Researcher: The target is a (2Fe-2S)-binding protein from the Terrabacteria group.

Target sequence: MATIIAEGKTFEAADGTRLVNAIEDAGIDILHRCGGNARCTTCRVTFNSGEPTSFHPREKAKLESSDNVGNFRLSCHILCEGTMDVNVRQTMAGTGLDDPGSRPSDEIPADD

Starting nanobody, numbered sequentially like the target: EVQLVESGGGLVQAGGSLRLSCVASGIDDSDYLLAWYRQPPGNERDWVATIDGGKTNLADSVKGRFTVSRDNAKNTLYLQMNSLEPEDTATYYCWDLFEDIWGQGTLVTVSS

Folding the sequences together gives this model.
Amino acid sequence: MATIIAEGKTFEAADGTRLVNAIEDAGIDILHRCGGNARCTTCRVTFNSGEPTSFHPREKAKLESSDNVGNFRLSCHILCEGTMDVNVRQTMAGTGLDDPGSRPSDEIPADD
Amino acid sequence: EVQLVESGGGLVQAGGSLRLSCVASGIDDSDYLLAWYRQPPGNERDWVATIDGGKTNLADSVKGRFTVSRDNAKNTLYLQMNSLEPEDTATYYCWDLFEDIWGQGTLVTVSS
Repeated sequence: MATIIAEGKTFEAADGTRLVNAIEDAGIDILHRCGGNARCTTCRVTFNSGEPTSFHPREKAKLESSDNVGNFRLSCHILCEGTMDVNVRQTMAGTGLDDPGSRPSDEIPADD
Repeated sequence: EVQLVESGGGLVQAGGSLRLSCVASGIDDSDYLLAWYRQPPGNERDWVATIDGGKTNLADSVKGRFTVSRDNAKNTLYLQMNSLEPEDTATYYCWDLFEDIWGQGTLVTVSS
């Protein structure tokens, strides 16, 4: 079990759960407009603690192409582990959206 | 590379109107989501308006006075501001939600 702290809530998720899904399942209106495929950056988080030192290759490529390496992480390509204390950067309420995007799949999509 | 350029700001008397434009370059029409934010002097950026698939949402403070629209052929987002109040004084920014890219901003000053 991983412990996640986000938006003033503390909740648990199974190890290996996609971070974006754990946050949404806790009732936080995080955005994932591309459906968790790292084709957008709407699932942005920053870490107060527990940030993984590695990047999924798809996440890294997207952050590089948008010049955002070091600015935030993509929660759709981070798996829950240990204790993670994060700030959710974009929500439906904060952006005036009624649709967070398609629910990301339970596992990060297999790459080619 | 996505770039956003805002224009149309200026000095206007209370009760007046302005139309802001945000021209986007480096974007495919089908793959971006643009919004208006504003930053009053000495304050944080506040959400103003979003258009998503033809659906518009506006902050409560501007409902009935502001309208957001876009011209997909020109990749241009518009903010029509009517019945301006001194509290609307701010730098207005266009934001690409998908890429987390901001324009340079255009200053609106509303005098009493």

Modeller: All structures and binding effects here are computed, not measured.

Researcher: Is the N57T, F98W variant predicted to bind more strongly or weakly than the starting design?

Modeller: More strongly, so it becomes the baseline. In CDR3, Trp98 keeps phenylalanine's contacts with target Arg33, Cys40 and Thr41, reaches Cys34 and Arg39, and hydrogen-bonds to Arg39's backbone. In CDR2, Thr57 loses asparagine's hydrogen bond to target Gly96. The larger ring probably drives the gain, though neither mutation is isolated.

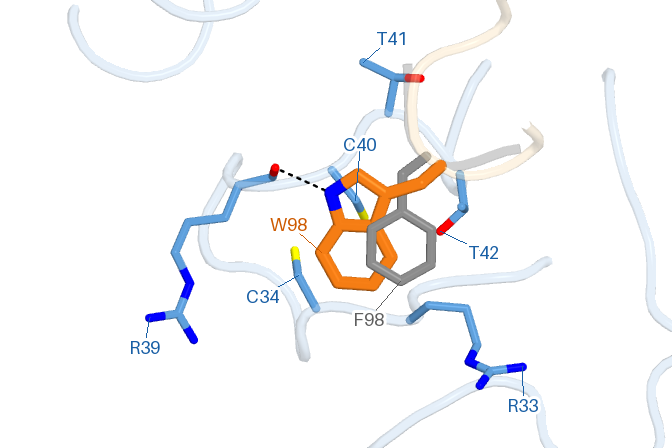
F98W beside target Arg33, Cys34 and Arg39 to Thr42, with the old side chain gray, the new orange and the target blue. The close-ups each come from a single predicted structure, whose polar contacts are dashed; the description keeps to bonds found in a majority of the models.

Researcher: If I introduce D52T in CDR2, does predicted binding go down?

Modeller: Yes, it drops. Asp52 forms a salt bridge with target Arg33 and rests against target Leu97; threonine offers only a hydrogen bond to Arg33. The binder's Asp31 picks up a bridge to that arginine, apparently without compensating.

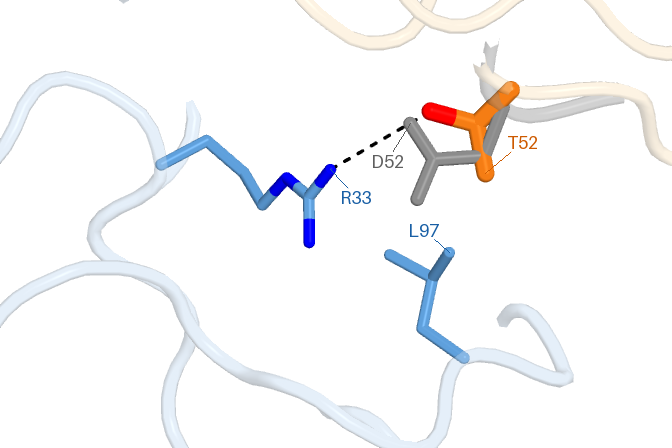
D52T with target Arg33 and Leu97.

Researcher: With L33Q, T57S and E99Q, would the modelled complex be more or less stable?

Modeller: Less stable. In CDR1, Gln33 gives up leucine's hydrophobic contact with target Leu97. In CDR3, Gln99 reduces a salt bridge with the target's helical Lys62 to a hydrogen bond. Ser57 restores the bond to target Gly96, but the losses seem to outweigh it.

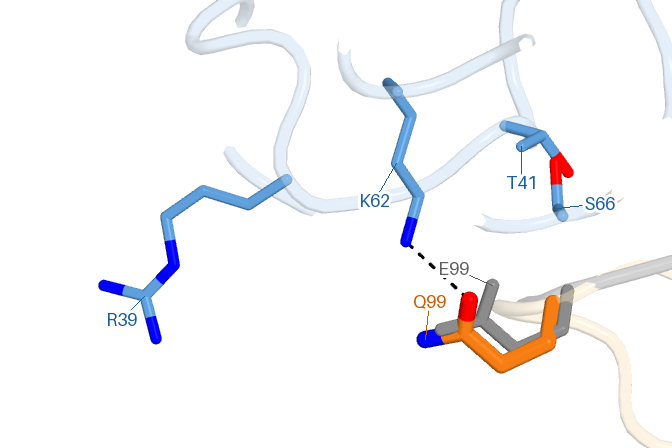
E99Q with target Arg39, Thr41, Lys62 and Ser66.

Researcher: What is the net predicted effect of L97T and D100R, both in CDR3?

Modeller: A large loss, with no reliable placement of the binder. In the baseline, its Leu97 touches target Thr95 and its Asp100 lies against target Arg44 and Phe72. Threonine offers less hydrophobic surface, and arginine could repel Arg44; either might be responsible.

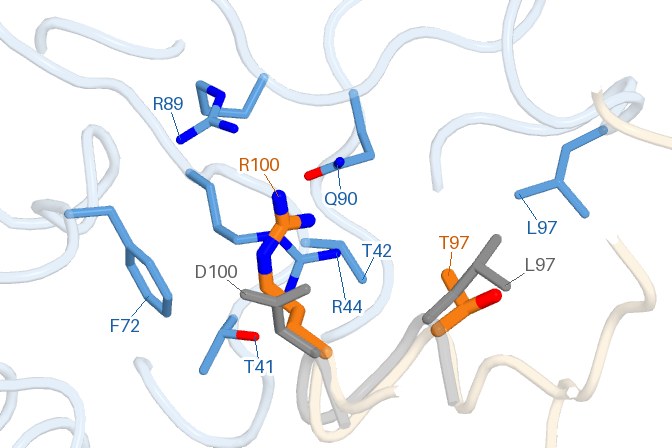
L97T and D100R laid onto the baseline pose, near target Thr42, Arg44, Phe72 and Gln90.

Researcher: Is the D100P variant a stronger or weaker binder in the model?

Modeller: Weaker. Proline still meets target Arg44 and Phe72, but the binder's Leu97 loses its backbone hydrogen bond to Arg44. The rigid ring may distort CDR3, and it also removes a negative charge beside that arginine.

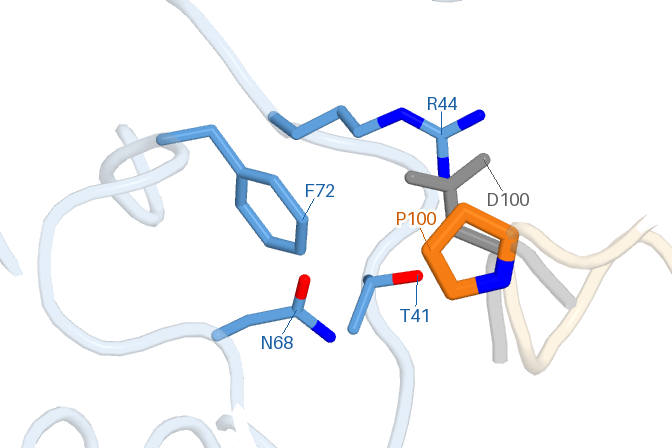
D100P with target Thr41, Arg44, Asn68 and Phe72.

Researcher: Does predicted binding fall with D52N?

Modeller: Yes. Asparagine is about aspartate's size and keeps the contact with target Leu97, but the salt bridge to target Arg33 becomes a hydrogen bond. That suggests the charge itself matters.

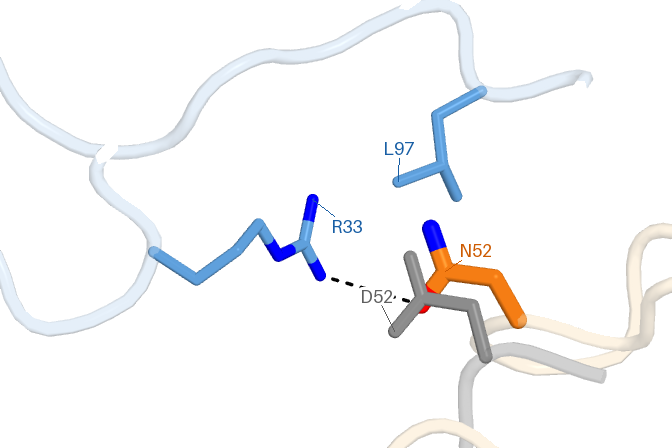
D52N with target Arg33 and Leu97.

Researcher: Would L33F with L97I make the computed complex more or less stable?

Modeller: Less stable. Phe33 leans on target Arg33 instead of target Leu97. The binder's Ile97 keeps the backbone bond to Arg44 but trades target Thr95 for target Leu97. The ring may fit poorly where leucine sat, though the two effects can't be separated.

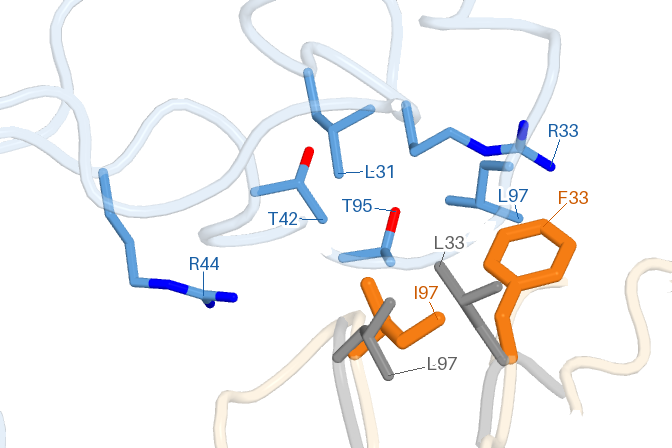
L33F and L97I with target Leu31, Arg33, Arg44, Thr95 and Leu97.

Researcher: What do E99A and D100V together do to expected binding?

Modeller: They cause a large loss, and the prediction settles on no dependable pose. Glu99 pairs with target Lys62 in the baseline, and Asp100 sits by target Arg44. Removing both acids plausibly leaves CDR3 poorly matched to this positive patch.

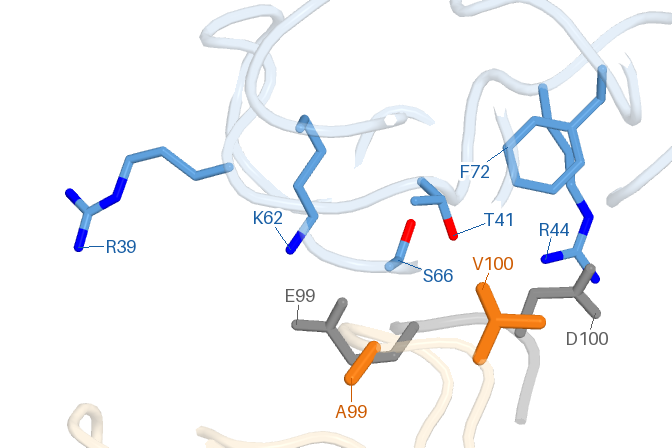
E99A and D100V near target Arg44, Lys62, Ser66 and Phe72.

Researcher: Is the L33S, T50R, T57V variant predicted to be stronger or weaker?

Modeller: Much weaker. Ser33 loses target Leu97, and Val57 makes no lasting contact. In CDR2, Arg50 replaces threonine's hydrogen bond to the target's Thr95 backbone with one to Gly96, and touches Leu97. Meanwhile, framework Tyr37 loses its bond to target Gly94, and Trp47 its packing against Thr95 and Gly96. The long arginine may push this target loop off the framework.

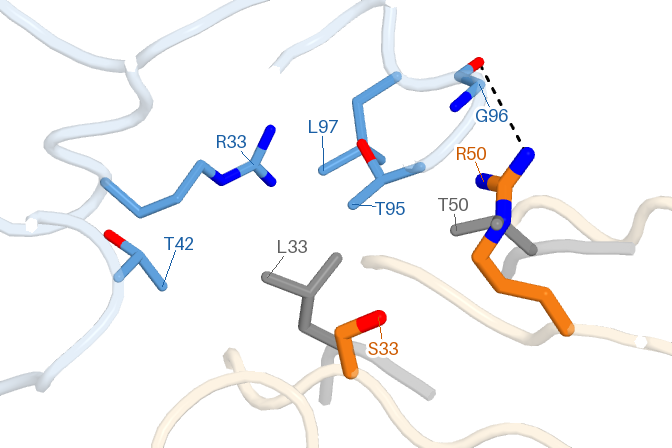
T50R and L33S near target Arg33, Thr95, Gly96 and Leu97.

Researcher: If I introduce D29E, T57Y and L97I, does modelled binding go down?

Modeller: No, it goes up, and all three join the baseline. Where threonine only grazed target Gly96, Tyr57 lies along Gly96, Leu97 and Asp98 and hydrogen-bonds to Asp98. Ile97 preserves leucine's contacts with target Arg44 and Thr95, while CDR1 position 29 has no steady contact before or after. Tyrosine is the likeliest contributor, but that is an inference.

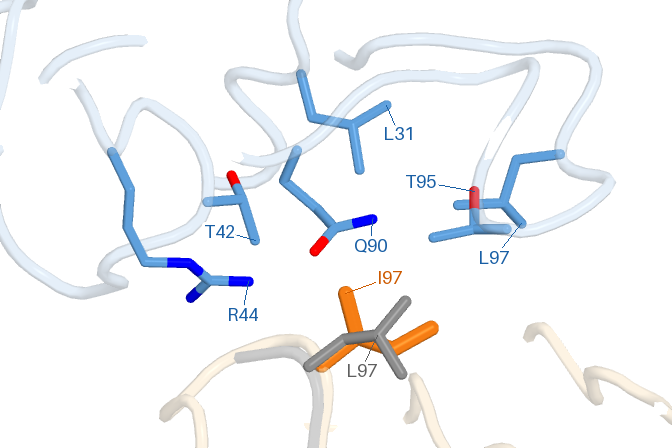
L97I with target Leu31, Thr42, Arg44, Gln90, Thr95 and Leu97.

Researcher: With Y57E and D100W, is the predicted complex more or less stable?

Modeller: Far less stable, and its arrangement becomes too uncertain to read contacts from. Glutamate would replace the tyrosine ring with a negative charge near target Asp98, while tryptophan would put neutral bulk where aspartate meets target Arg44. Both could hurt.

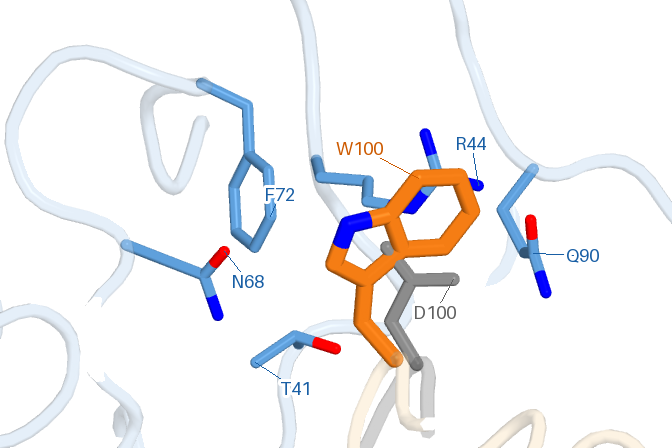
D100W near target Thr41, Arg44, Asn68, Phe72 and Gln90.

Researcher: What is the net effect of D31H, in CDR1?

Modeller: A predicted gain in binding, so His31 is carried forward. Neither aspartate nor histidine touches the target consistently here, so the contacts don't explain the improvement.

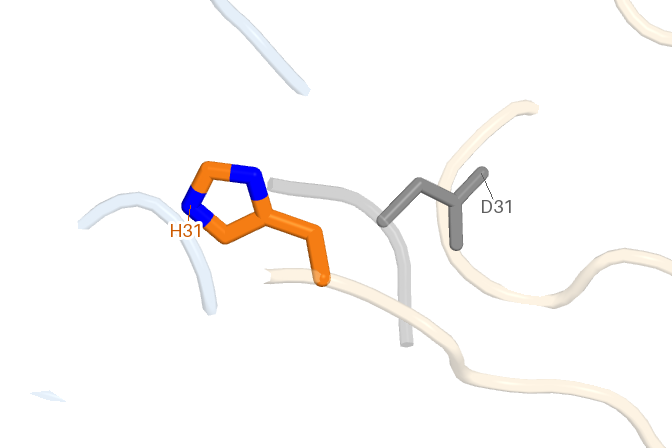
D31H, with no target residue close enough to be drawn.

Researcher: Does the L33W variant come out stronger or weaker?

Modeller: Much weaker, by prediction. Tryptophan keeps leucine's contact with target Leu97 and adds target Leu31, Arg33 and Thr42. More contact need not mean a better fit: the large ring probably crowds a space that suits leucine.

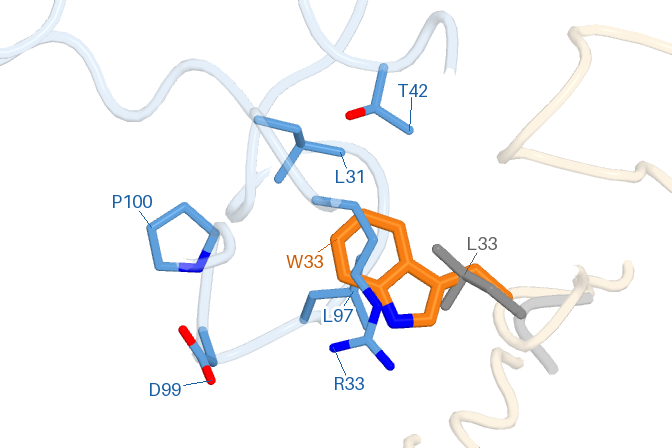
L33W with target Leu31, Arg33, Thr42, Leu97, Asp99 and Pro100.

Researcher: If I combine D52N, Y57W and E99W, does expected binding go down?

Modeller: Yes, sharply. Asn52 keeps only a hydrogen bond to target Arg33, and Trp99 rests against target Lys62 without pairing with its charge. Trp57 covers the same stretch as tyrosine, but bonds to target Gly96's backbone instead of Asp98. D52N was already unfavorable alone, and losing the Lys62 bridge probably compounds that.

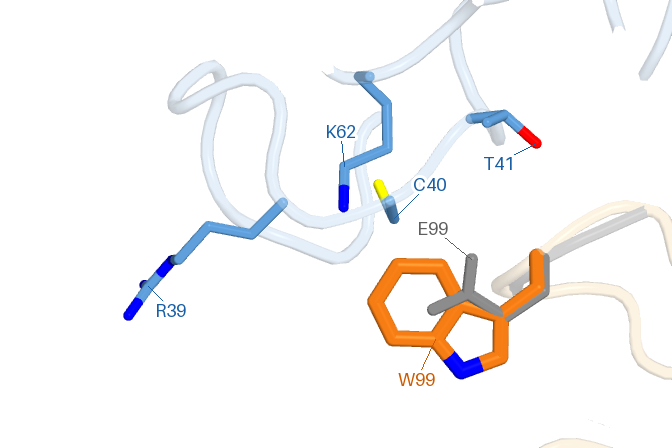
E99W with target Arg39, Cys40, Thr41 and Lys62.

Researcher: Would D52E leave the modelled complex more or less stable?

Modeller: Less stable. Glutamate keeps the salt bridge to target Arg33 but loses target Leu97. The binder's Thr50 also loses that leucine, and Tyr57 no longer lies against target Asp98. The extra length seems to unsettle CDR2, so charge alone is not enough.

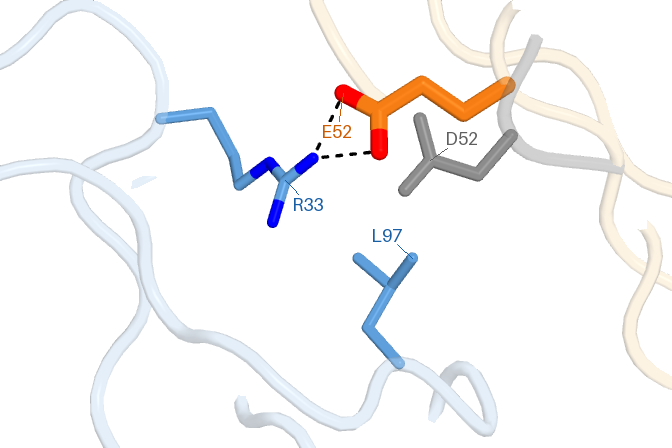
D52E with target Arg33 and Leu97.

Researcher: What is the net predicted effect of Y57R?

Modeller: A loss. Arginine might seem a partner for target Asp98, but it touches only Gly96, giving up tyrosine's hydrogen bond and broader coverage. The binder's Asp52 ends up near the like-charged Asp98, and Ile97 loses target Thr95, although Leu33 gains target Arg33. A flat ring appears to suit this loop better than a flexible chain.

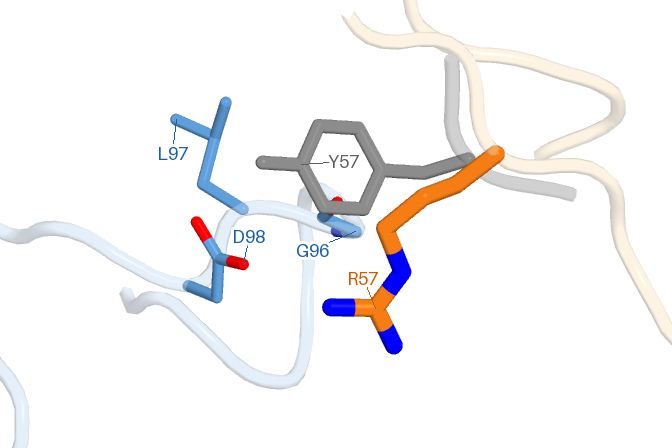
Y57R with target Gly96, Leu97 and Asp98.

Researcher: Which design is best overall?

Modeller: The one carrying D29E, D31H, N57Y, L97I and F98W relative to the start. It is predicted to bind far better than the starting nanobody, with moderate confidence in the interface.

Its sequence is: EVQLVESGGGLVQAGGSLRLSCVASGIDESHYLLAWYRQPPGNERDWVATIDGGKTYLADSVKGRFTVSRDNAKNTLYLQMNSLEPEDTATYYCWDIWEDIWGQGTLVTVSS

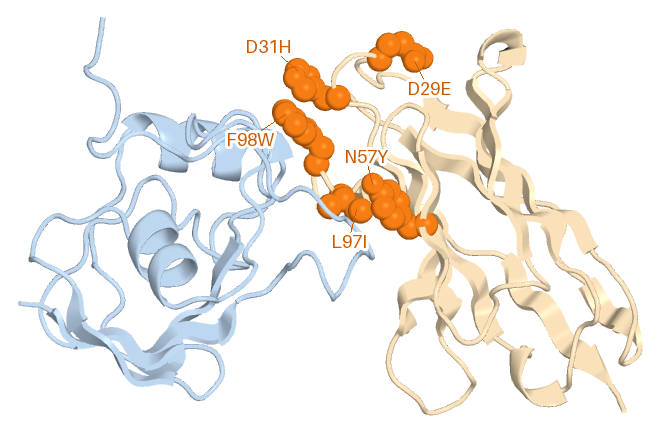
The final complex, with the target pale blue, the binder pale orange and the side chains that differ from the start as orange spheres.

Researcher: What does this target want from a binder?

Modeller: The predictions favor aromatic rings at two binder positions: Trp98 against the target loops bearing Arg33 and Arg39 to Thr41, and Tyr57 along target Gly96 to Asp98. They also favor acids facing the target's positive residues: Asp52 for Arg33, Glu99 for Lys62 and Asp100 for Arg44. The evidence is cleanest at 52, where both charge and length seem to count; position 99 changes only alongside other mutations.

The best model holds the target's Gly94 to Asp98 loop with the binder's Tyr37, Trp47, small Thr50, Lys55 and Trp95. It has medium-sized aliphatic side chains at binder positions 33 and 97, with the backbone of 97 bonded to target Arg44. His31 is favored for reasons that remain unclear.

The predictions argue against aromatic bulk at 33, arginine at 57, proline at 100 and neutralizing the interface acids. From combined mutations only, they also caution against polar residues at 33 and a long side chain at 50.